Engineer: A phenylalanine on the target's first helix marks this site. The target is the Activator of Hsp90 ATPase AHSA1-like N-terminal domain-containing protein from Parascaris univalens, and the binder is an 81-residue minibinder.

Target: MRIFEVVAEMSKSGEGDPQQIVEKRPDTVNVEFPPRLQRDATPWSKERLRELLEGGTVEKGPIVVKFTNFKKIDGEATAESRGSGAIVFPFKWNIELKFTVKVAGSDVEYEGYIEIPNLSDENEADNVDVTLSLETMGPYDAEIRHLFNNEVTAFIRKQMAVYIRVHS

Starting binder: NKEIINLTQKQLEEIFEELRAPKFFIENFPLNAEEIRGFLAIHRAVEAYMERVKPSPASREVLSLIRETIRYLERQLKKLQ

Modelled complex:
């Protein structure tokens, strides 16, 4: 609906003018337009990504995957106000996130990490690429790879959808 | 004789989503008084528009979100004065 553009257009007509509410303030002459501003969102975005991903778990049958900490979180994020008052959040990230896998009824534990390369605001959550790097070999290799191709990828894409919206 | 604006449920949901990003920006990044006044101006304009919309649960949610954002901006502006 582009609501900020709708109300800006209505202010040009004058009738039913929402801008008359703000013109009661003598200091609004230079502020009738939303400010055009840009802020570095990199520290906030790193913390948000940690909140969404670190400590996350995915379980399937006896297999439990736990994401532990970032091996790499490189990139940048910006928050920008447009002239209409709309806000956009351009970002670009290369992510490597460590995990452990435990298998119930076994002493076997796996370690590894996933890669989320070239995560940007031009992606949609359902096309986020997740690559597995399994650093341990063991009897459950095939089952773990299957889990990562399905349930883990779905978990990551869900969390990336939350991040991409920035307001969840 | 104010005219009533009819919006669909989908349009109201879209407006709600459009308001989330600026609310997030306003709440999470420092703003000076001029910037706050600019955001107040446009949010008050949206509020006035939405007050002309035919009342519904969805339109009330949009109004609640706008008003919450305006109240936050007003509090922040007062701290700078």
């Amino acid at each position: 609906m582009r609501i900020f553009e709708v109300v800006a257009e209505m202010s040009k007509s004058g009738e039913g003018d929402p801008q008359q509410i703000v013109e009661k303030r003598p200091d609004t002459v230079n502020v009738e337009f939303p400010p055009r501003l840009q802020r570095d969102a990199t520290p906030w975005s790193k913390e948000r990504l940690r909140e969404l991903l670190e400590g996350g778990t995915v379980e399937k049958g006896p297999i439990v995957v736990k994401f532990t900490n970032f091996k790499k979180i490189d990139g940048e994020a910006t928050a920008e106000s447009r002239g209409s008052g709309a806000i956009v959040f351009p970002f670009k990230w290369n992510i490597e996130l460590k995990f452990t896998v435990k298998v119930a009824g076994s002493d076997v534990e796996y370690e590894g990490y996933i890669e989320i390369p070239n995560l940007s605001d031009e992606n949609e959550a359902d096309n986020v690429d997740v690559t597995l790097s399994l650093e341990t070999m063991g009897p459950y290799d095939a089952e773990i790879r299957h889990l990562f191709n399905n349930e883990v990828t779905a978990f990551i894409r869900k969390q990336m959808a939350v991040y991409i919206r920035v307001h969840s | 004789n104010k005219e009533i604006i009819n919006l669909t449920q989908k349009q109201l949901e879209e407006i709600f989503e459009e308001l989330r990003a600026p609310k997030f920006f306003i709440e999470n990044f420092p703003l000076n008084a001029e910037e706050i006044r600019g955001f107040l101006a446009i949010h008050r304009a949206v509020e006035a528009y939405m007050e002309r919309v035919k009342p519904s649960p969805a339109s009330r949610e949009v109004l609640s979100l706008i008003r919450e954002t305006i109240r936050y901006l007003e509090r922040q502006l007062k701290k700078l004065q």

Analyst: That residue is Phe4. Every structure and outcome here is computed, with no experimental confirmation. Each round mutates the binder and compares it with the baseline, the best design so far.

Engineer: Round one pairs p.Leu7Met, grazing target Met1, with p.Phe25Arg, where the first helix contacts target Leu37, Arg39, Ala79 and Ile87. Is predicted binding increased, decreased or unchanged?

Analyst: Greatly decreased, with no reliable pose. Arginine probably suits neither that greasy patch nor the positive Arg39, though the mutations aren't separated.

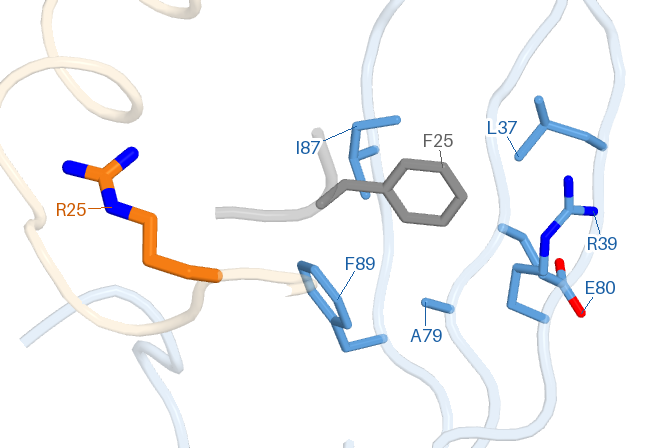
Old (gray) and new (orange) side chains of p.Phe25Arg, overlaid on the earlier pose, by target Leu37, Arg39 and Ile87 (blue). These views use one predicted model apiece and draw its polar contacts as dashes; the text counts only contacts that most of the models share.

Engineer: Loop residue Phe29 touches target Arg39, Ala41 and Ala79; second-helix Glu35 touches Leu37 and salt-bridges Arg39. Do p.Phe29Met and p.Glu35Phe push predicted affinity up or down?

Analyst: Far down, with no trustworthy placement. Losing a flat ring and a complementary charge around Arg39 may be why.

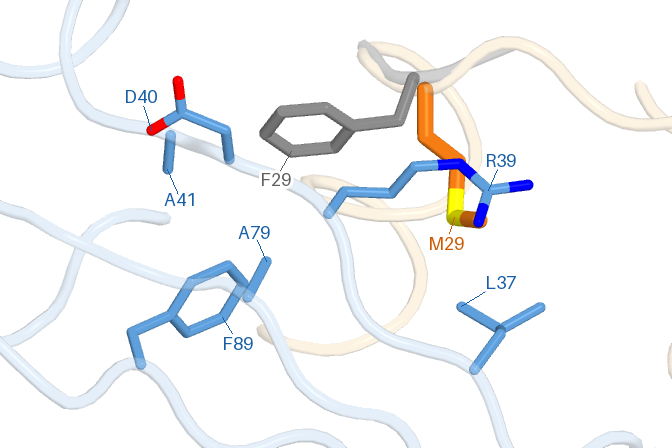
p.Phe29Met, overlaid on the earlier pose, near target Arg39, Ala41 and Ala79.

Engineer: Ile15 rests on target Met1 and Ile3; Gly38 skims Val31, Phe33 and Pro35. Your verdict on p.Ile15Trp with p.Gly38Leu?

Analyst: A predicted hindrance. Trp15 reaches target Ile3, Val6 and the Met1 backbone, and Leu38 meets Glu32 and Pro34. But binder Glu14 and Glu18 lose hydrogen bonds to the target's N-terminal backbone, perhaps displaced by the bulk.

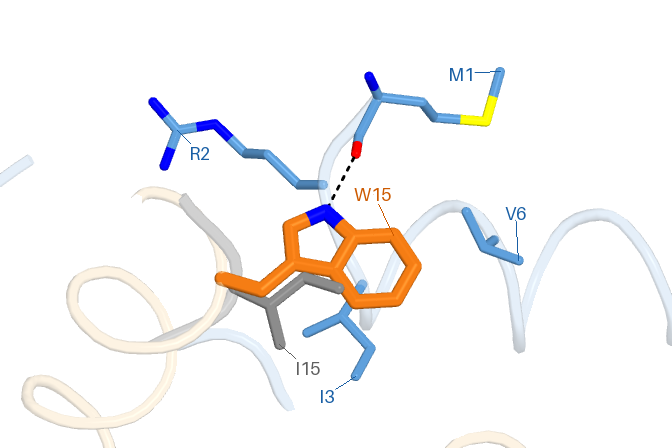
p.Ile15Trp by target Met1, Ile3 and Val6, with the old binder overlaid on the new pose.

Engineer: Ile42 and Val46 both contact target Phe4 and Val7, and Val46 also Ile3. Are p.Ile42Ala and p.Val46Ala likely to harm binding?

Analyst: No, they're predicted beneficial, and become the baseline. Both alanines still touch Phe4, and Ala42 adds target Pro34. Smaller side chains may let the helix settle more comfortably.

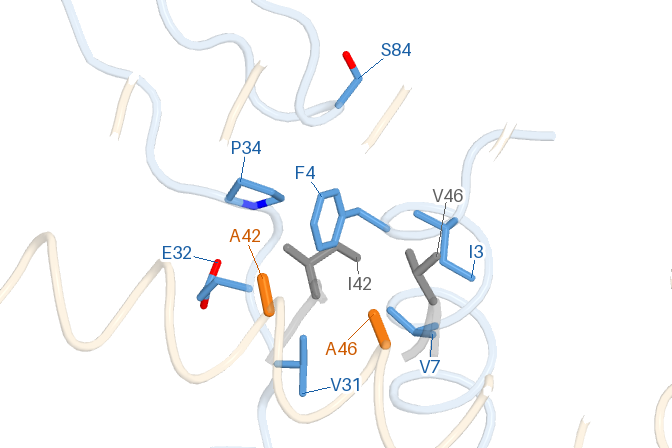
p.Ile42Ala and p.Val46Ala near target Phe4, Val7 and Pro34.

Engineer: Phe39 lies against target Pro34, Pro35 and Leu37; Ala41 hardly reaches Val31. How would you classify p.Phe39Trp with p.Ala41Phe?

Analyst: Predicted binding is essentially unchanged, so neither is kept. Trp39 holds the prolines but loses Leu37, while Phe41 meets target Glu23 through Pro26 and Phe33. Gains and losses may cancel.

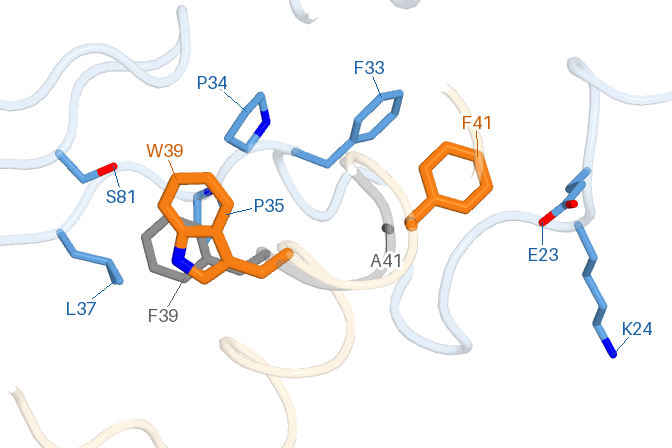
p.Phe39Trp and p.Ala41Phe near target Lys24, Phe33 and Pro35.

Engineer: Now p.Phe39Trp comes with p.Pro22Leu, where proline only brushes target Phe4, Gly85 and Ile87. Up or down?

Analyst: Up, in the prediction, and both are kept. Leu22 packs against Phe4 and Ile87. Trp39 retains the old ring's contacts, adds Phe4 and hydrogen-bonds to the Pro35 backbone. Together they plausibly enclose Phe4 better.

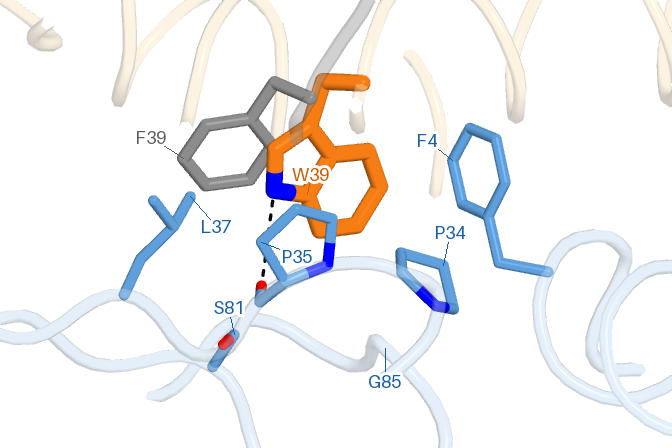
p.Phe39Trp among target Phe4, Pro34, Pro35 and Leu37.

Engineer: Phe29 now touches target Arg39, Ala41, Trp44 and Ala79, and His43 touches Phe4. Are p.Phe29Trp and p.His43Leu a help or a hindrance?

Analyst: A predicted help, giving a new baseline. Trp29 extends to target Phe89, and Leu43 stays on Phe4. The broader ring, the greasier neighbor for Phe4, or both could be responsible.

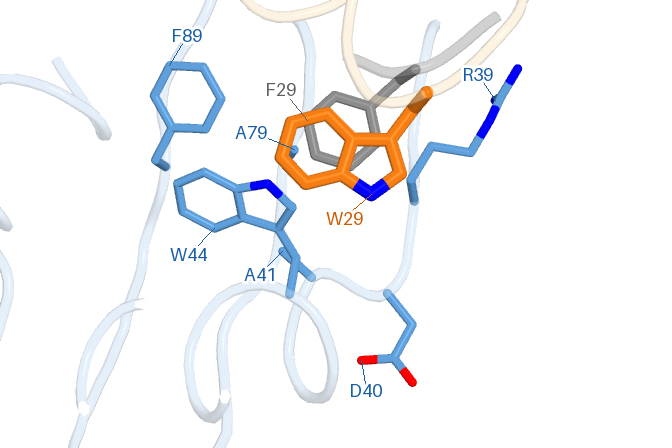
p.Phe29Trp near target Arg39, Trp44 and Phe89.

Engineer: Glu14 hydrogen-bonds to the target's Met1 backbone; Arg52 grazes Met10. Are p.Glu14Leu and p.Arg52Leu harmful?

Analyst: No, predicted neutral, and the baseline stands. Leu14 loses that bond, Leu52 finds target Gln20, and binder Glu18 gains a salt bridge to Arg2. These edge contacts seem exchangeable.

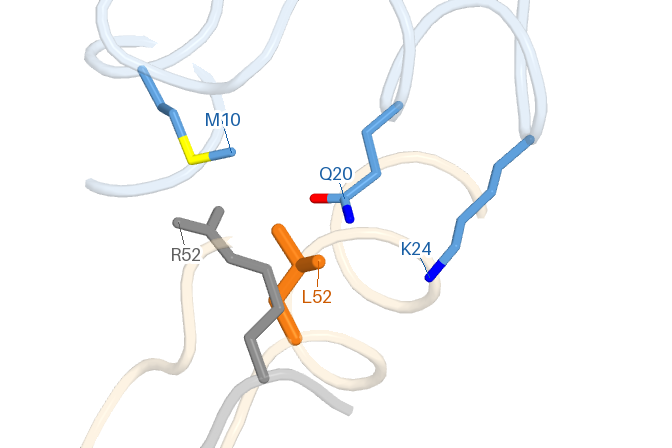
p.Arg52Leu near target Met10, Gln20 and Lys24.

Engineer: Ile15 still sits on target Met1 and Ile3, while Trp39 spans Phe4, Pro34, Pro35, Leu37 and Gly85. What's the effect of p.Ile15Trp with p.Trp39Pro?

Analyst: Sharply decreased predicted binding, and the pose shifts. Trp15 again reaches target Val6, but Pro39 touches only Phe33 and Pro35. Proline gives up the indole's hydrogen bond and probably distorts the helix; Trp15 may share the blame.

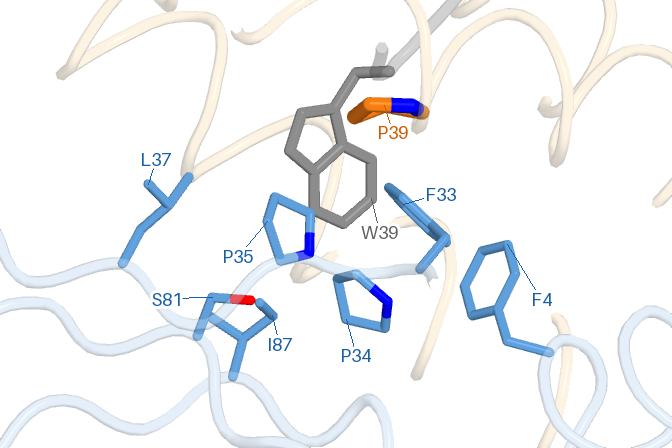
p.Trp39Pro near target Phe4, Phe33 and Pro35.

Engineer: Which way do the reversions p.Trp29Phe and p.Trp39Phe push affinity, given those tryptophans' reach to target Phe89 and Phe4?

Analyst: Down, as modelled. Phe29 loses target Trp44 and Phe89; Phe39 loses Phe4, Gly85 and the Pro35 hydrogen bond. At least one tryptophan apparently earns its size.

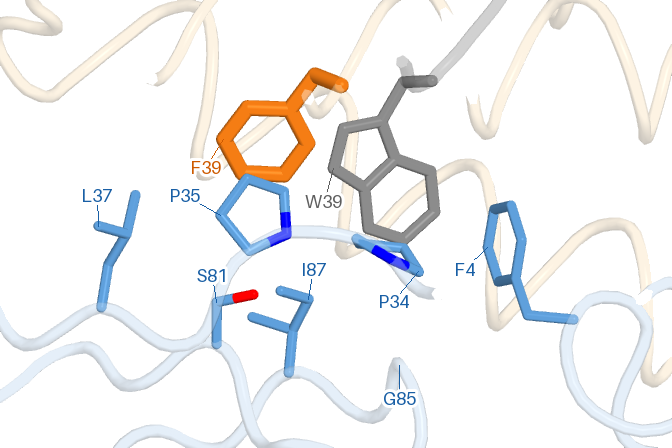
p.Trp39Phe near target Phe4, Pro35 and Gly85.

Engineer: Phe24 nestles against target Trp44, Phe89 and Val166; Arg37 has no stable partner. Your verdict on p.Phe24Tyr with p.Arg37Gln?

Analyst: A predicted hindrance, so they're dropped. Tyr24 keeps the same neighbors and Gln37 finds none, but binder Asn28 loses its hydrogen bond to Trp44. The hydroxyl may fit this nonpolar patch poorly.

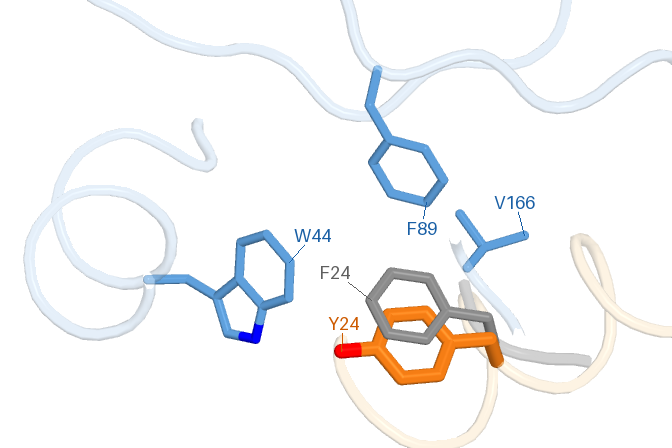
p.Phe24Tyr beside target Trp44, Phe89 and Val166.

Engineer: Leu22 contacts target Phe4 and Ile87; Ala41 just brushes Phe33. Are p.Leu22Tyr and p.Ala41Leu likely harmful?

Analyst: Yes, severely, by prediction. Tyr22 adds a hydrogen bond to the target's Gly85 backbone, while Leu41 gains nothing. Binder Trp39 loses Gly85, and Asn28 its Trp44 bond, so the ring may crowd the interface.

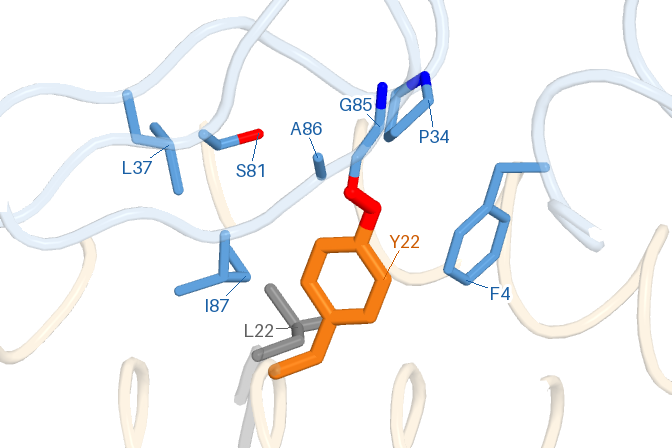
p.Leu22Tyr near target Phe4, Gly85 and Ile87.

Engineer: Leu19 leans on target Phe4, and Glu35 still pairs with Arg39. Can you classify p.Leu19Phe with p.Glu35Gly?

Analyst: Expected binding is greatly decreased, with no dependable pose. Glycine removes the salt bridge and may loosen the helix, while Phe19 could crowd Phe4. Both Glu35 replacements fare badly, though neither comes alone.

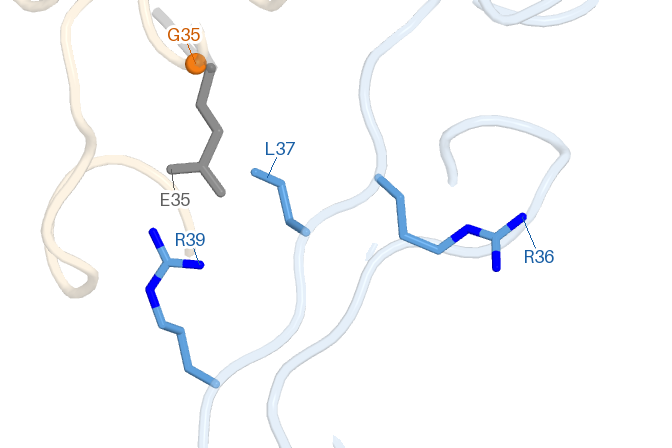
p.Glu35Gly, overlaid on the earlier pose, by target Leu37 and Arg39.

Engineer: Glu18 touches target Arg2 and Phe4 and hydrogen-bonds to the Ile3 backbone; Arg44 has no lasting contact. Up or down for p.Glu18Asp with p.Arg44Lys?

Analyst: Neither direction, the prediction suggests, so the baseline holds. Asp18 trades those contacts for a salt bridge to Arg2, apparently an even exchange. Lys44 remains unengaged.

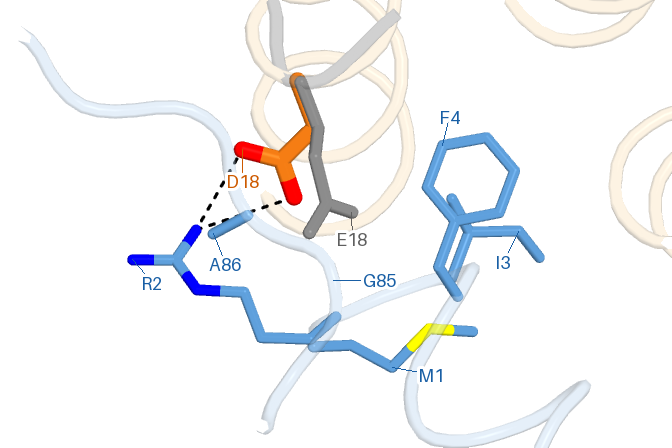
p.Glu18Asp near target Arg2, Ile3 and Phe4.

Engineer: Ala42 touches target Phe4 and Phe33, and Leu43 touches Phe4. Do p.Ala42Leu and p.Leu43Tyr help or hinder?

Analyst: They hinder predicted binding greatly, leaving no credible pose. There is probably too little room beside Phe4 for both larger side chains.

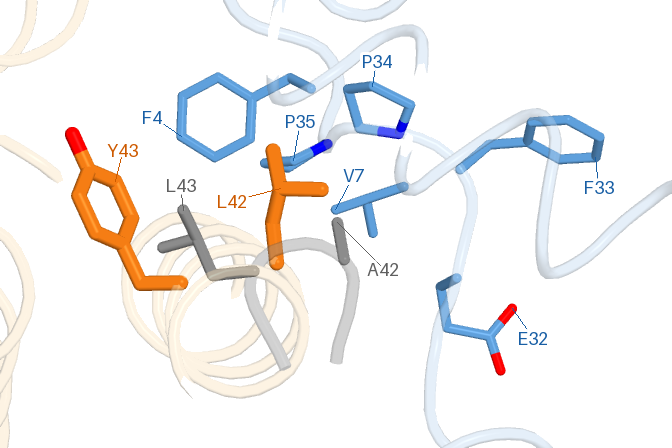
p.Ala42Leu and p.Leu43Tyr near target Phe4, Phe33 and Pro34.

Engineer: With Ile15 on target Met1 and Ile3, and Leu22 on Phe4 and Ile87, are p.Ile15Pro and p.Leu22Val harmful?

Analyst: Yes, they're predicted harmful. Pro15 keeps only Met1 and may kink the helix. Val22 keeps only Ile87, seemingly too short to reach Phe4.

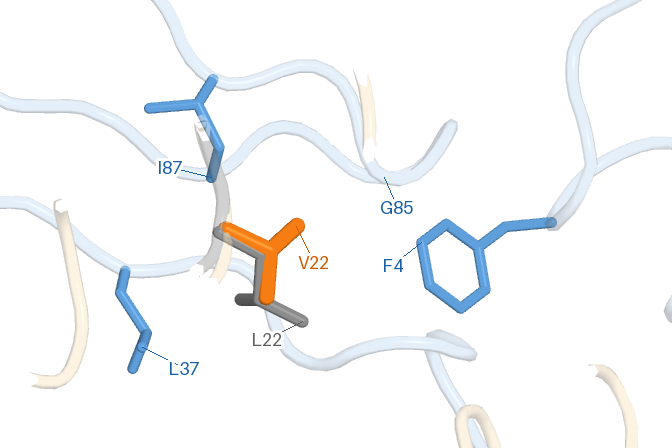
p.Leu22Val near target Phe4 and Ile87.

Engineer: Which design is best overall?

Analyst: The one from round seven, carrying p.Pro22Leu, p.Phe29Trp, p.Phe39Trp, p.Ile42Ala, p.His43Leu and p.Val46Ala. Its modelled interface is confident, and its predicted binding is far better than the start's.

Final binder: NKEIINLTQKQLEEIFEELRALKFFIENWPLNAEEIRGWLAALRAAEAYMERVKPSPASREVLSLIRETIRYLERQLKKLQ

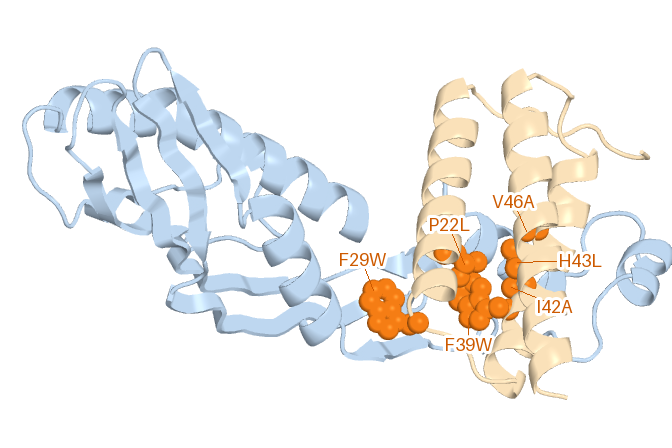
The final complex, with the target pale blue, the binder pale orange and mutated side chains as orange spheres.

Engineer: What does this target want from a binder?

Analyst: The predictions favor a fitted nonpolar surround for target Phe4: binder leucines at 19, 22 and 43, small alanines at 42 and 46, and Trp39, which also bonds to the Pro35 backbone. They favor binder Phe24, Phe25 and Trp29 across target Leu37, Trp44, Ile87 and Phe89, with Glu35 countering Arg39. Binder positions 14, 18, 44 and 52 look more tolerant.

They disfavor extra bulk at binder 15, 22 or 42, proline within the contact helices, polar groups at 24 or 25, and losing Glu35. Because mutations come in pairs, each single-position preference remains an inference.